# Antibody variants against fungal prefoldin subunit 2

The target was fungal prefoldin subunit 2: MSEAEISATFNRFKQELQDLATKAGELELDIEEHKLVIETMEPLEPSRTCFRLINGILVERSVKEVLPALKANKDGITKVIAMLMEQYKKKEIDFQEFQKKHNIRDGKMTIPAK

The starting Fv, with heavy (HC) and light (LC) chains each numbered sequentially, was: VH: QVQLVQSGAEVKKPGSSVKVSCKASGGSDKRHLVSWVRQAPGQGLEYLGYIFPFLELTNYNEKFKGRVTITADKSTSTAYMELSSLRSEDTAVYYCARNPINDAPSDGDIHVWGQGTMVTVSS VL: DVVMTQSPLSLPVTLGQPASISCRSSQSLEDSDGDTNLNWFQQRPGQSPRRLIYKVSNRASGVPDRFSGSGSGTDFTLKISRVEAEDVGVYYCMQYSLFIQTFGQGTKLEIK

Predicted complex (target, then binder):
Amino acid sequence: MSEAEISATFNRFKQELQDLATKAGELELDIEEHKLVIETMEPLEPSRTCFRLINGILVERSVKEVLPALKANKDGITKVIAMLMEQYKKKEIDFQEFQKKHNIRDGKMTIPAK
Amino acid sequence: QVQLVQSGAEVKKPGSSVKVSCKASGGSDKRHLVSWVRQAPGQGLEYLGYIFPFLELTNYNEKFKGRVTITADKSTSTAYMELSSLRSEDTAVYYCARNPINDAPSDGDIHVWGQGTMVTVSS
Amino acid sequence: DVVMTQSPLSLPVTLGQPASISCRSSQSLEDSDGDTNLNWFQQRPGQSPRRLIYKVSNRASGVPDRFSGSGSGTDFTLKISRVEAEDVGVYYCMQYSLFIQTFGQGTKLEIK
């Protein structure tokens, strides 16, 4: 690979890792939001009315219906985060191998000390 | 009630590409995955990959070694699978499937399959 | 890669009799949340697959109660308590870890 190709690949790795971290952070905020709503709803009477926004239409539901759906959705988001973390780990290993192969340290190519 | 409608059958020559569409009817803002699975004649089901359209996040079966590309257009509720460098072994029915990220059966966001798209690769 | 192995691959059954299909995974299917994401699908002749069972033992909507799933760890079973004519088709187990799908080879159920 040319030095230009090595530099481009290095920057691509950094960008891809940053993008995965950003996506994980967005979902973590989503989980915290779900936790707050679940905590608020858990002590309520199961038959109590609440409303959900579905396709721009406010739909009447009960706590009994909504609470399990919220918990299931939070668990689903948790699994998506686990998938993102796995992809991040694989990409991080590949990046470390790339840097080692091309003698890159602190973003610069180096000559091995001997 | 979500339905997935796929594009029509295609006949392709070896070395070409095919792009199959999968349109969802019955809108939902719920997060879901669109998976692609194929079935060669007389054979079992084989996973190709998925897209999570909410984040444009993809994952592919390593077997296809960069030949598969999965995309989505949220504005049209349509997912696409493109398979390049076609071989005769790629002759199969290609299915899309919509998988919710959770197992709650309410709210109409259920696990559903498209009707399948026959792709025939012959010289 | 997780390998899913079904047994038997061909299952001729007398109408009204029970049927049992085995599925074995190469590694545990339990996820970090304690869920076991093992699904069963039915594909009738000329049709798309449909989900019968999710998370080992939960019947999907509209699936008759003659279908049941069981198992844990690496060993799973689909049972049909009384086979009917409409049950003819191919049955697949599938693991669904981190949304990555791996299918068994399929079991063709036939009425003899």
């Amino acid at each position: 690979m040319s030095e230009a190709e090595i530099s481009a690949t290095f920057n691509r790795f950094k960008q891809e890792l940053q993008d995965l971290a950003t996506k994980a952070g967005e979902l973590e905020l989503d989980i915290e939001e779900h936790k707050l709503v679940i905590e608020t709803m858990e002590p309520l009477e199961p038959s109590r009315t609440c409303f959900r926004l579905i396709n721009g239409i406010l739909v009447e539901r009960s706590v009994k219906e909504v609470l399990p759906a919220l918990k299931a959705n939070k668990d689903g988001i948790t699994k998506v985060i686990a998938m993102l973390m796995e992809q991040y780990k694989k990409k991080e290993i590949d990046f470390q191998e790339f840097q080692k192969k091309h003698n890159i340290r602190d973003g610069k190519m180096t000559i091995p000390a001997k | 009630q979500v339905q997935l409608v796929q594009s029509g059958a295609e006949v392709k020559k070896p070395g070409s590409s095919v792009k199959v569409s999968c349109k969802a009817s019955g809108g939902s803002d719920k997060r879901h995955l669109v998976s692609w699975v194929r079935q060669a004649p007389g054979q079992g089901l084989e996973y190709l990959g998925y897209i999570f359209p909410f984040l444009e996040l993809t994952n592919y079966n390593e077997k296809f070694k960069g030949r598969v590309t999965i995309t989505a257009d949220k504005s049209t509720s349509t997912a696409y699978m493109e398979l390049s460098s076609l071989r005769s072994e790629d002759t199969a029915v290609y299915y899309c499937a919509r998988n919710p990220i959770n197992d709650a059966p309410s709210d109409g966001d259920i696990h559903v399959w498209g009707q399948g798209t026959m792709v025939t690769v012959s010289s | 890669d997780v390998v899913m192995t079904q047994s038997p691959l061909s299952l001729p059954v007398t109408l009204g009799q029970p049927a049992s299909i085995s599925c074995r995974s190469s590694q545990s299917l339990e996820d970090s949340d304690g869920d076991t994401n093992l699904n069963w699908f039915q594909q009738r002749p000329g049709q798309s697959p449909r989900r019968l069972i999710y998370k080992v033992s939960n019947r999907a909507s509209g699936v008759p109660d003659r279908f049941s799933g069981s198992g844990s760890g690496t060993d799973f079973t689909l049972k049909i308590s009384r086979v009917e004519a409409e049950d003819v088709g191919v049955y697949y187990c599938m693991q669904y870890s981190l949304f990555i799908q791996t299918f068994g080879q399929g079991t063709k159920l036939e009425i003899k």

Every statement about binding here rests on a prediction, with structures and outcomes alike computed rather than measured.

## The heavy-chain loops and target D30

The first mutant carried HC F54R, replacing a CDR-H2 phenylalanine that had no stable contact with the target. Predicted affinity decreased sharply, and the complex could not be modelled reliably. HC R31 already paired with target D30, so another arginine may have crowded the area with positive charge.

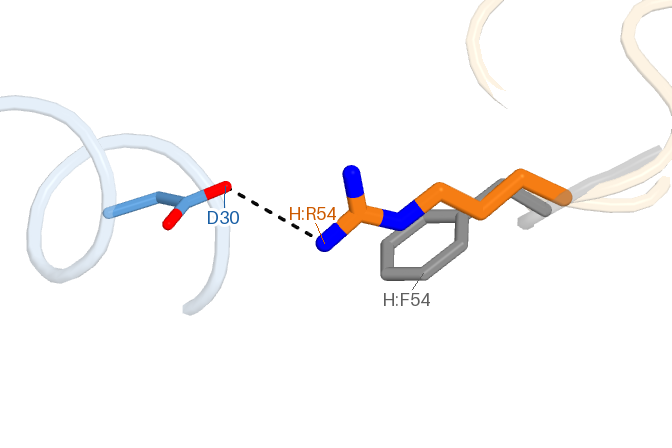
HC F54R is shown near target D30, with the old side chain gray, the new one orange and the target residue blue. In every panel, a dashed line is a polar contact in that particular model; a bond that most other predictions lack is treated as absent in the text.

HC R31Y, I101L and D107P were tried together. R31 had formed the salt bridge to target D30; in CDR-H3, I101 had rested against target G76 and V80, while D107 had no regular partner. This mutant came out far behind the start in the prediction. It gave no dependable structure, and no single substitution could be blamed.

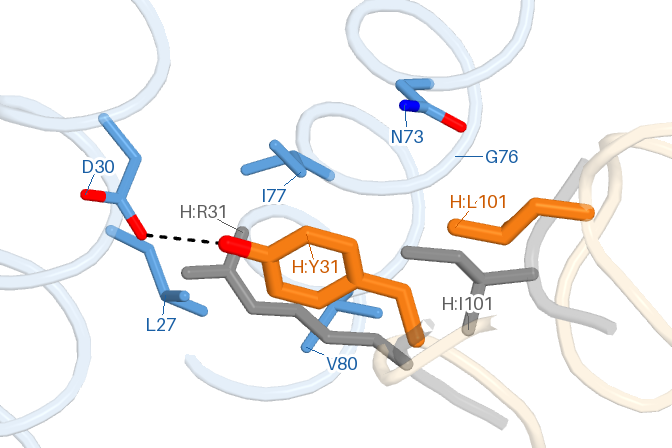
HC I101L and R31Y are shown with target L27, D30, N73, G76, I77 and V80.

HC G27L replaced a CDR-H1 glycine that made no consistent contact. The mutant was a better predicted binder and became the running best. The leucine only grazed target N55, but contacts shifted elsewhere: HC Y50 traded packing on target M83 for a hydrogen bond to target Q87, and HC F52 reached M83. The benefit may have been indirect, since replacing glycine restricts a loop's flexibility.

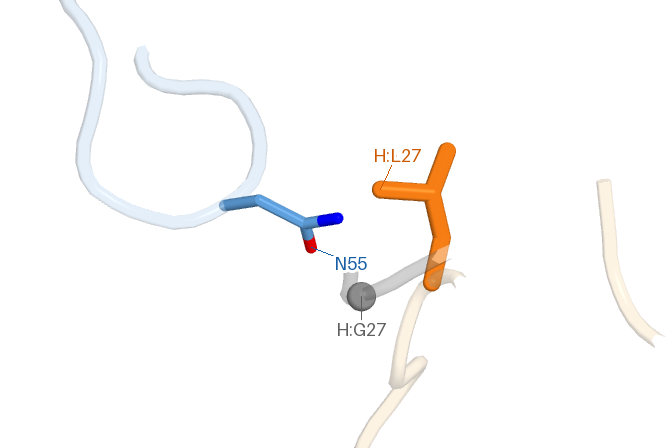
HC G27L is shown beside target N55.

## Along the helix bearing target V80

The next mutant combined HC F52L, T58I and I101F. F52 had lain against target V80 and M83, T58 had brushed target Q87, and I101 had covered target G76, I77 and V80. It was predicted to bind far more weakly than the running best, and its placement was uncertain. Shrinking one hydrophobic side chain while enlarging another may have spoiled the fit, though the effects were not separated.

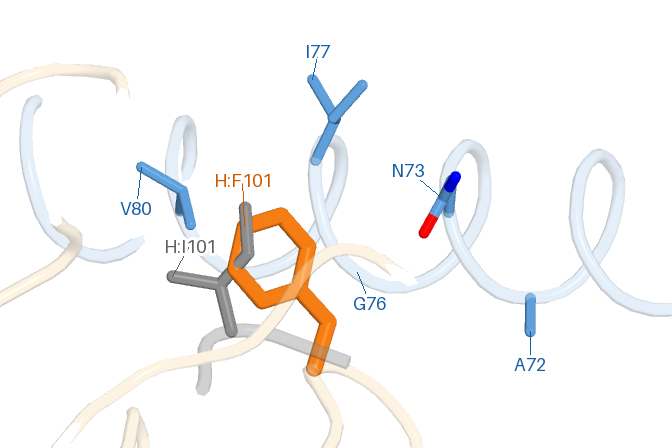
HC I101F is shown with target A72, N73, G76, I77 and V80.

HC Y50T and A104W were combined with LC L98Y. Y50 had hydrogen-bonded to target Q87, A104 had just reached target A72, and L98 had packed against target A82, M83 and E86. The combination was computed to be strongly unfavorable. No reliable complex emerged, leaving both the lost tyrosine and the added aromatic bulk as possible causes.

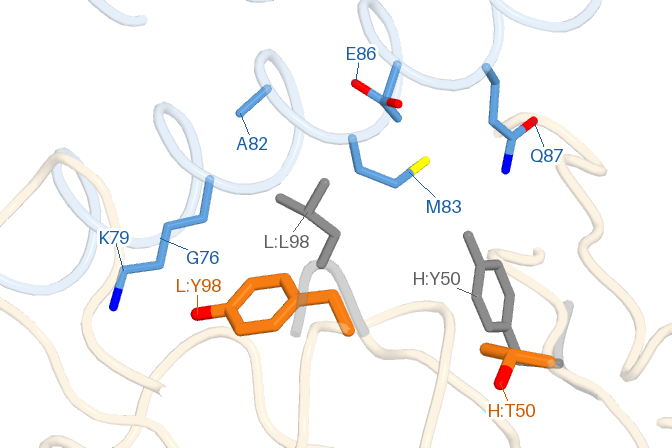
LC L98Y and HC Y50T are laid onto the earlier design's pose, near target K79, A82, M83, E86 and Q87.

## CDR-H1

HC S28Q lengthened a serine that lightly touched target N55. Predicted affinity stayed about the same, and the serine was kept. Glutamine made the same marginal contact, suggesting that extra reach offered little here.

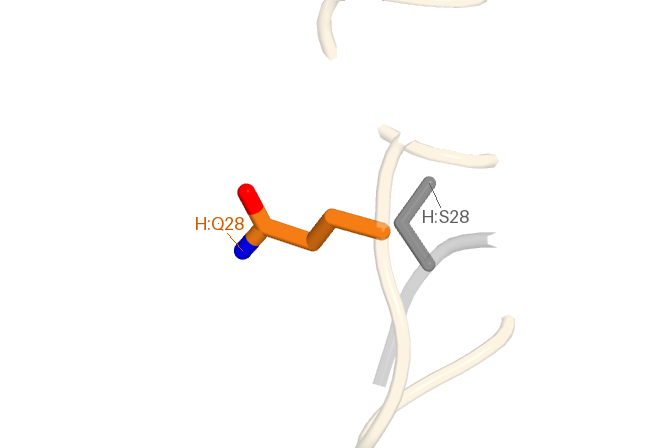
HC S28Q is shown with no target residue close enough to draw.

HC R31Y, now alone, replaced the arginine paired with target D30. It came out ahead in the prediction and joined HC G27L in the running best. The tyrosine hydrogen-bonded to D30 and packed against target H34, N73 and I77. Meanwhile, HC K30 took up a salt bridge to D30, and HC D29 gained a hydrogen bond to N73. The ring probably added buried surface while leaving the acid well partnered. Its earlier setback therefore more likely arose from the accompanying substitutions or the different background.

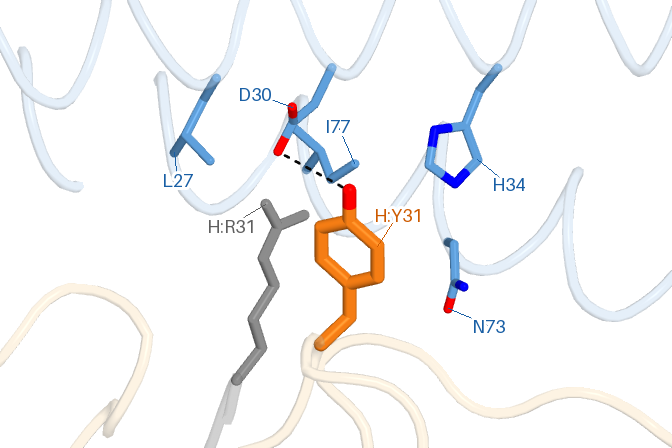
HC R31Y is shown among target L27, D30, H34, N73 and I77.

## CDR-H3 beside target A72

HC A104W enlarged an alanine that skimmed target P68, A69 and A72. The mutant was a much poorer predicted binder than the running best. Tryptophan packed against all three residues, and HC N102 gained a hydrogen bond to target N73. However, HC D29 lost its own bond to N73, and packing was lost between HC N102 and target G76 and between LC D33 and target K79. Accommodating the large ring apparently disturbed the wider interface.

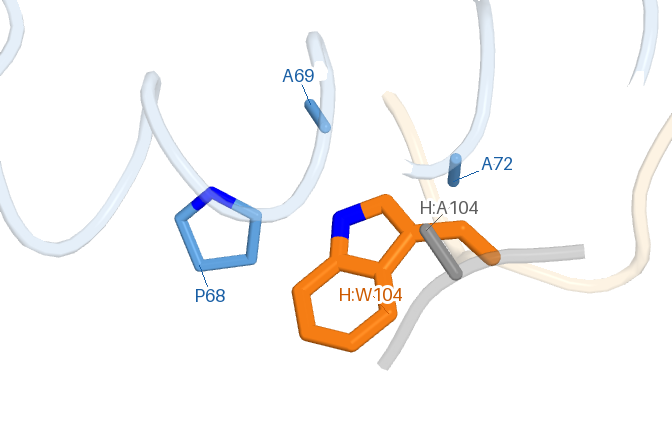
HC A104W is shown with target P68, A69 and A72.

## CDR-H2 and CDR-L3

HC F54R and L55I were made together with LC I100S. F54 by now lay against target L27; L55 touched target K23 and L27, with a backbone hydrogen bond to K23; and LC I100 had no lasting contact. Predicted affinity increased, and all three substitutions entered the running best.

HC R54 formed salt bridges with target E26 and D30, while HC I55 kept the packing without the hydrogen bond. HC K30 lost its bridge to D30, and LC D33 gained one to target K79. The removal of HC R31 may have opened the acidic patch to an arginine at HC 54, which would explain the contrast with the first mutant. Still, the gain could be credited only to the combination.

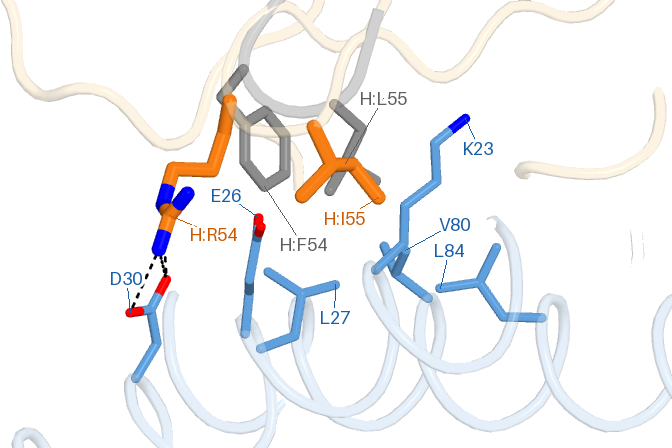
HC L55I and F54R are shown with target K23, E26, L27, D30, V80 and L84.

LC F99R replaced a CDR-L3 phenylalanine resting on target M83. The substitution was computed to be roughly neutral and was not carried forward. Arginine preserved that packing and added a salt bridge to target E86, while HC S106 lost a hydrogen bond to target E65. The cost of desolvating the new charge pair may have offset its attraction.

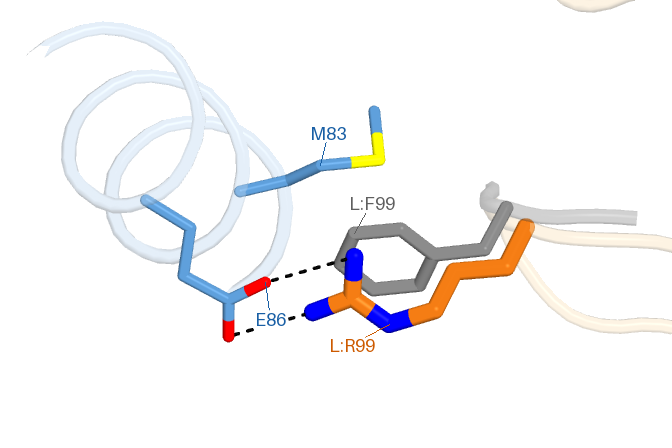
LC F99R is shown with target M83 and E86.

## CDR-H3 along target E65 to G76

HC A104V put a branched side chain in place of the alanine bordering target P68, A69 and A72. It came out about level with the running best in the prediction and was set aside. Valine made no persistent contact, so its extra carbons probably contributed little.

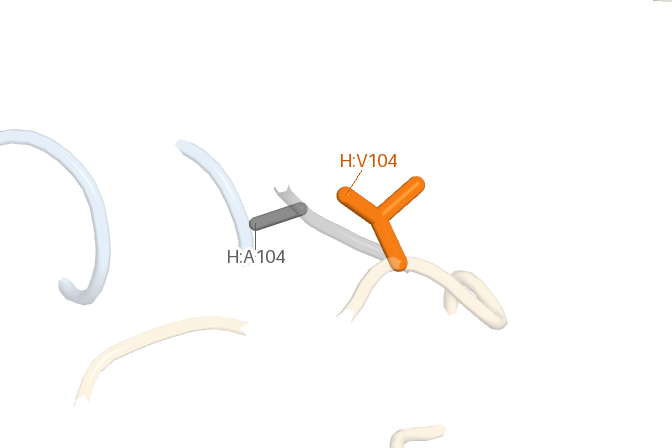
HC A104V is shown with the old binder laid onto the new pose and no target residue near enough to draw.

HC A104P changed the same lightly touching alanine. Predicted affinity hardly moved, and alanine stayed. Proline settled against target A72, but the hydrogen bond from HC S106 to target E65 disappeared. The position seemed to tolerate compact side chains without rewarding them.

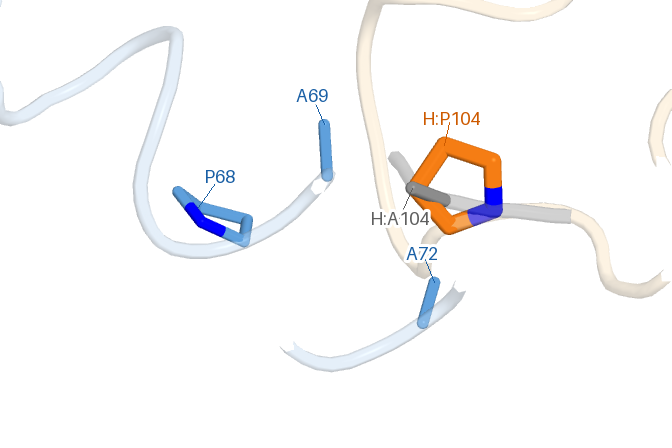
HC A104P is shown with target P68, A69 and A72.

HC S106K replaced a serine that hydrogen-bonded to the backbone of target E65 and touched target P68. The mutant was predicted to bind about as tightly as the running best, which was retained. Lysine found no steady partner, implying that the serine's contacts were dispensable.

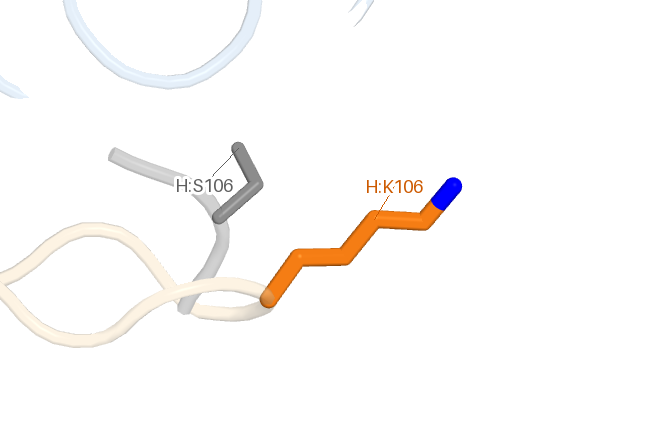
HC S106K is shown with the old binder laid onto the new pose and no target residue within drawing range.

HC N102G removed a side chain from a residue that packed against target A72 and hydrogen-bonded to its backbone. The mutant was a comparable predicted binder and was not adopted. Glycine only brushed target A72 and G76, and the contacts did not explain why the loss cost so little.

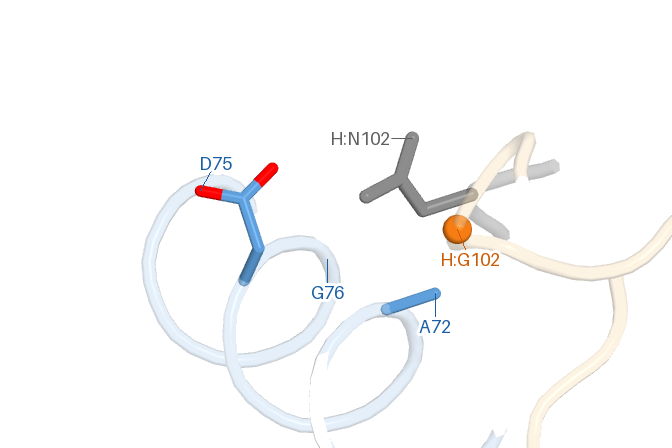
HC N102G is shown with target A72, D75 and G76.

## The whole interface

The best design overall carried HC G27L, R31Y, F54R and L55I with LC I100S. It came out far ahead of the start in the prediction, with a confidently modelled interface.

Its sequence was: VH: QVQLVQSGAEVKKPGSSVKVSCKASGLSDKYHLVSWVRQAPGQGLEYLGYIFPRIELTNYNEKFKGRVTITADKSTSTAYMELSSLRSEDTAVYYCARNPINDAPSDGDIHVWGQGTMVTVSS VL: DVVMTQSPLSLPVTLGQPASISCRSSQSLEDSDGDTNLNWFQQRPGQSPRRLIYKVSNRASGVPDRFSGSGSGTDFTLKISRVEAEDVGVYYCMQYSLFSQTFGQGTKLEIK

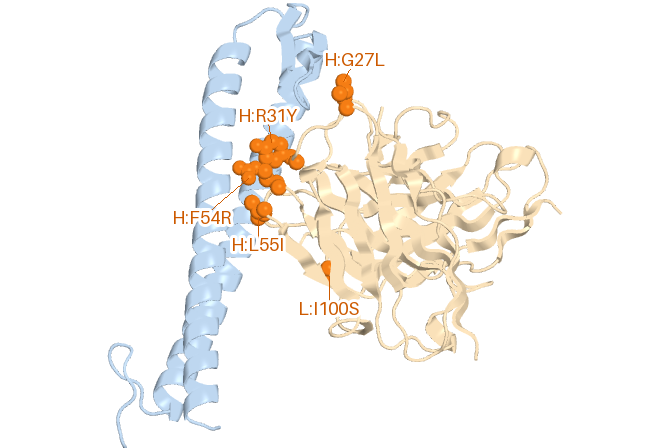
The whole complex is shown with the target pale blue, the binder pale orange and side chains that differ from the start as orange spheres.

The predictions favored hydrophobic packing flanked by complementary charges. HC F52, I55, L57 and I101, with LC L98 and F99, covered target L27, G76, I77, V80 and M83. LC D31, D33 and D35 surrounded target K79, while HC D29 and D107 paired with target R52 and R61, respectively. Most of these roles were read from the model rather than isolated by substitution.

The clearest preferences were for leucine over glycine at HC 27 and for tyrosine at HC 31, where one side chain supplied both packing and a hydrogen bond. Arginine at HC 54, facing target E26 and D30, was favored only in a combination that lacked HC R31. HC 102, HC 106 and LC 99 tolerated the alternatives tried. The predictions argued against tryptophan at HC 104, probably against arginines at both HC 31 and 54, and, on the weaker evidence of combined substitutions, against reshaping HC F52, HC I101 or LC L98.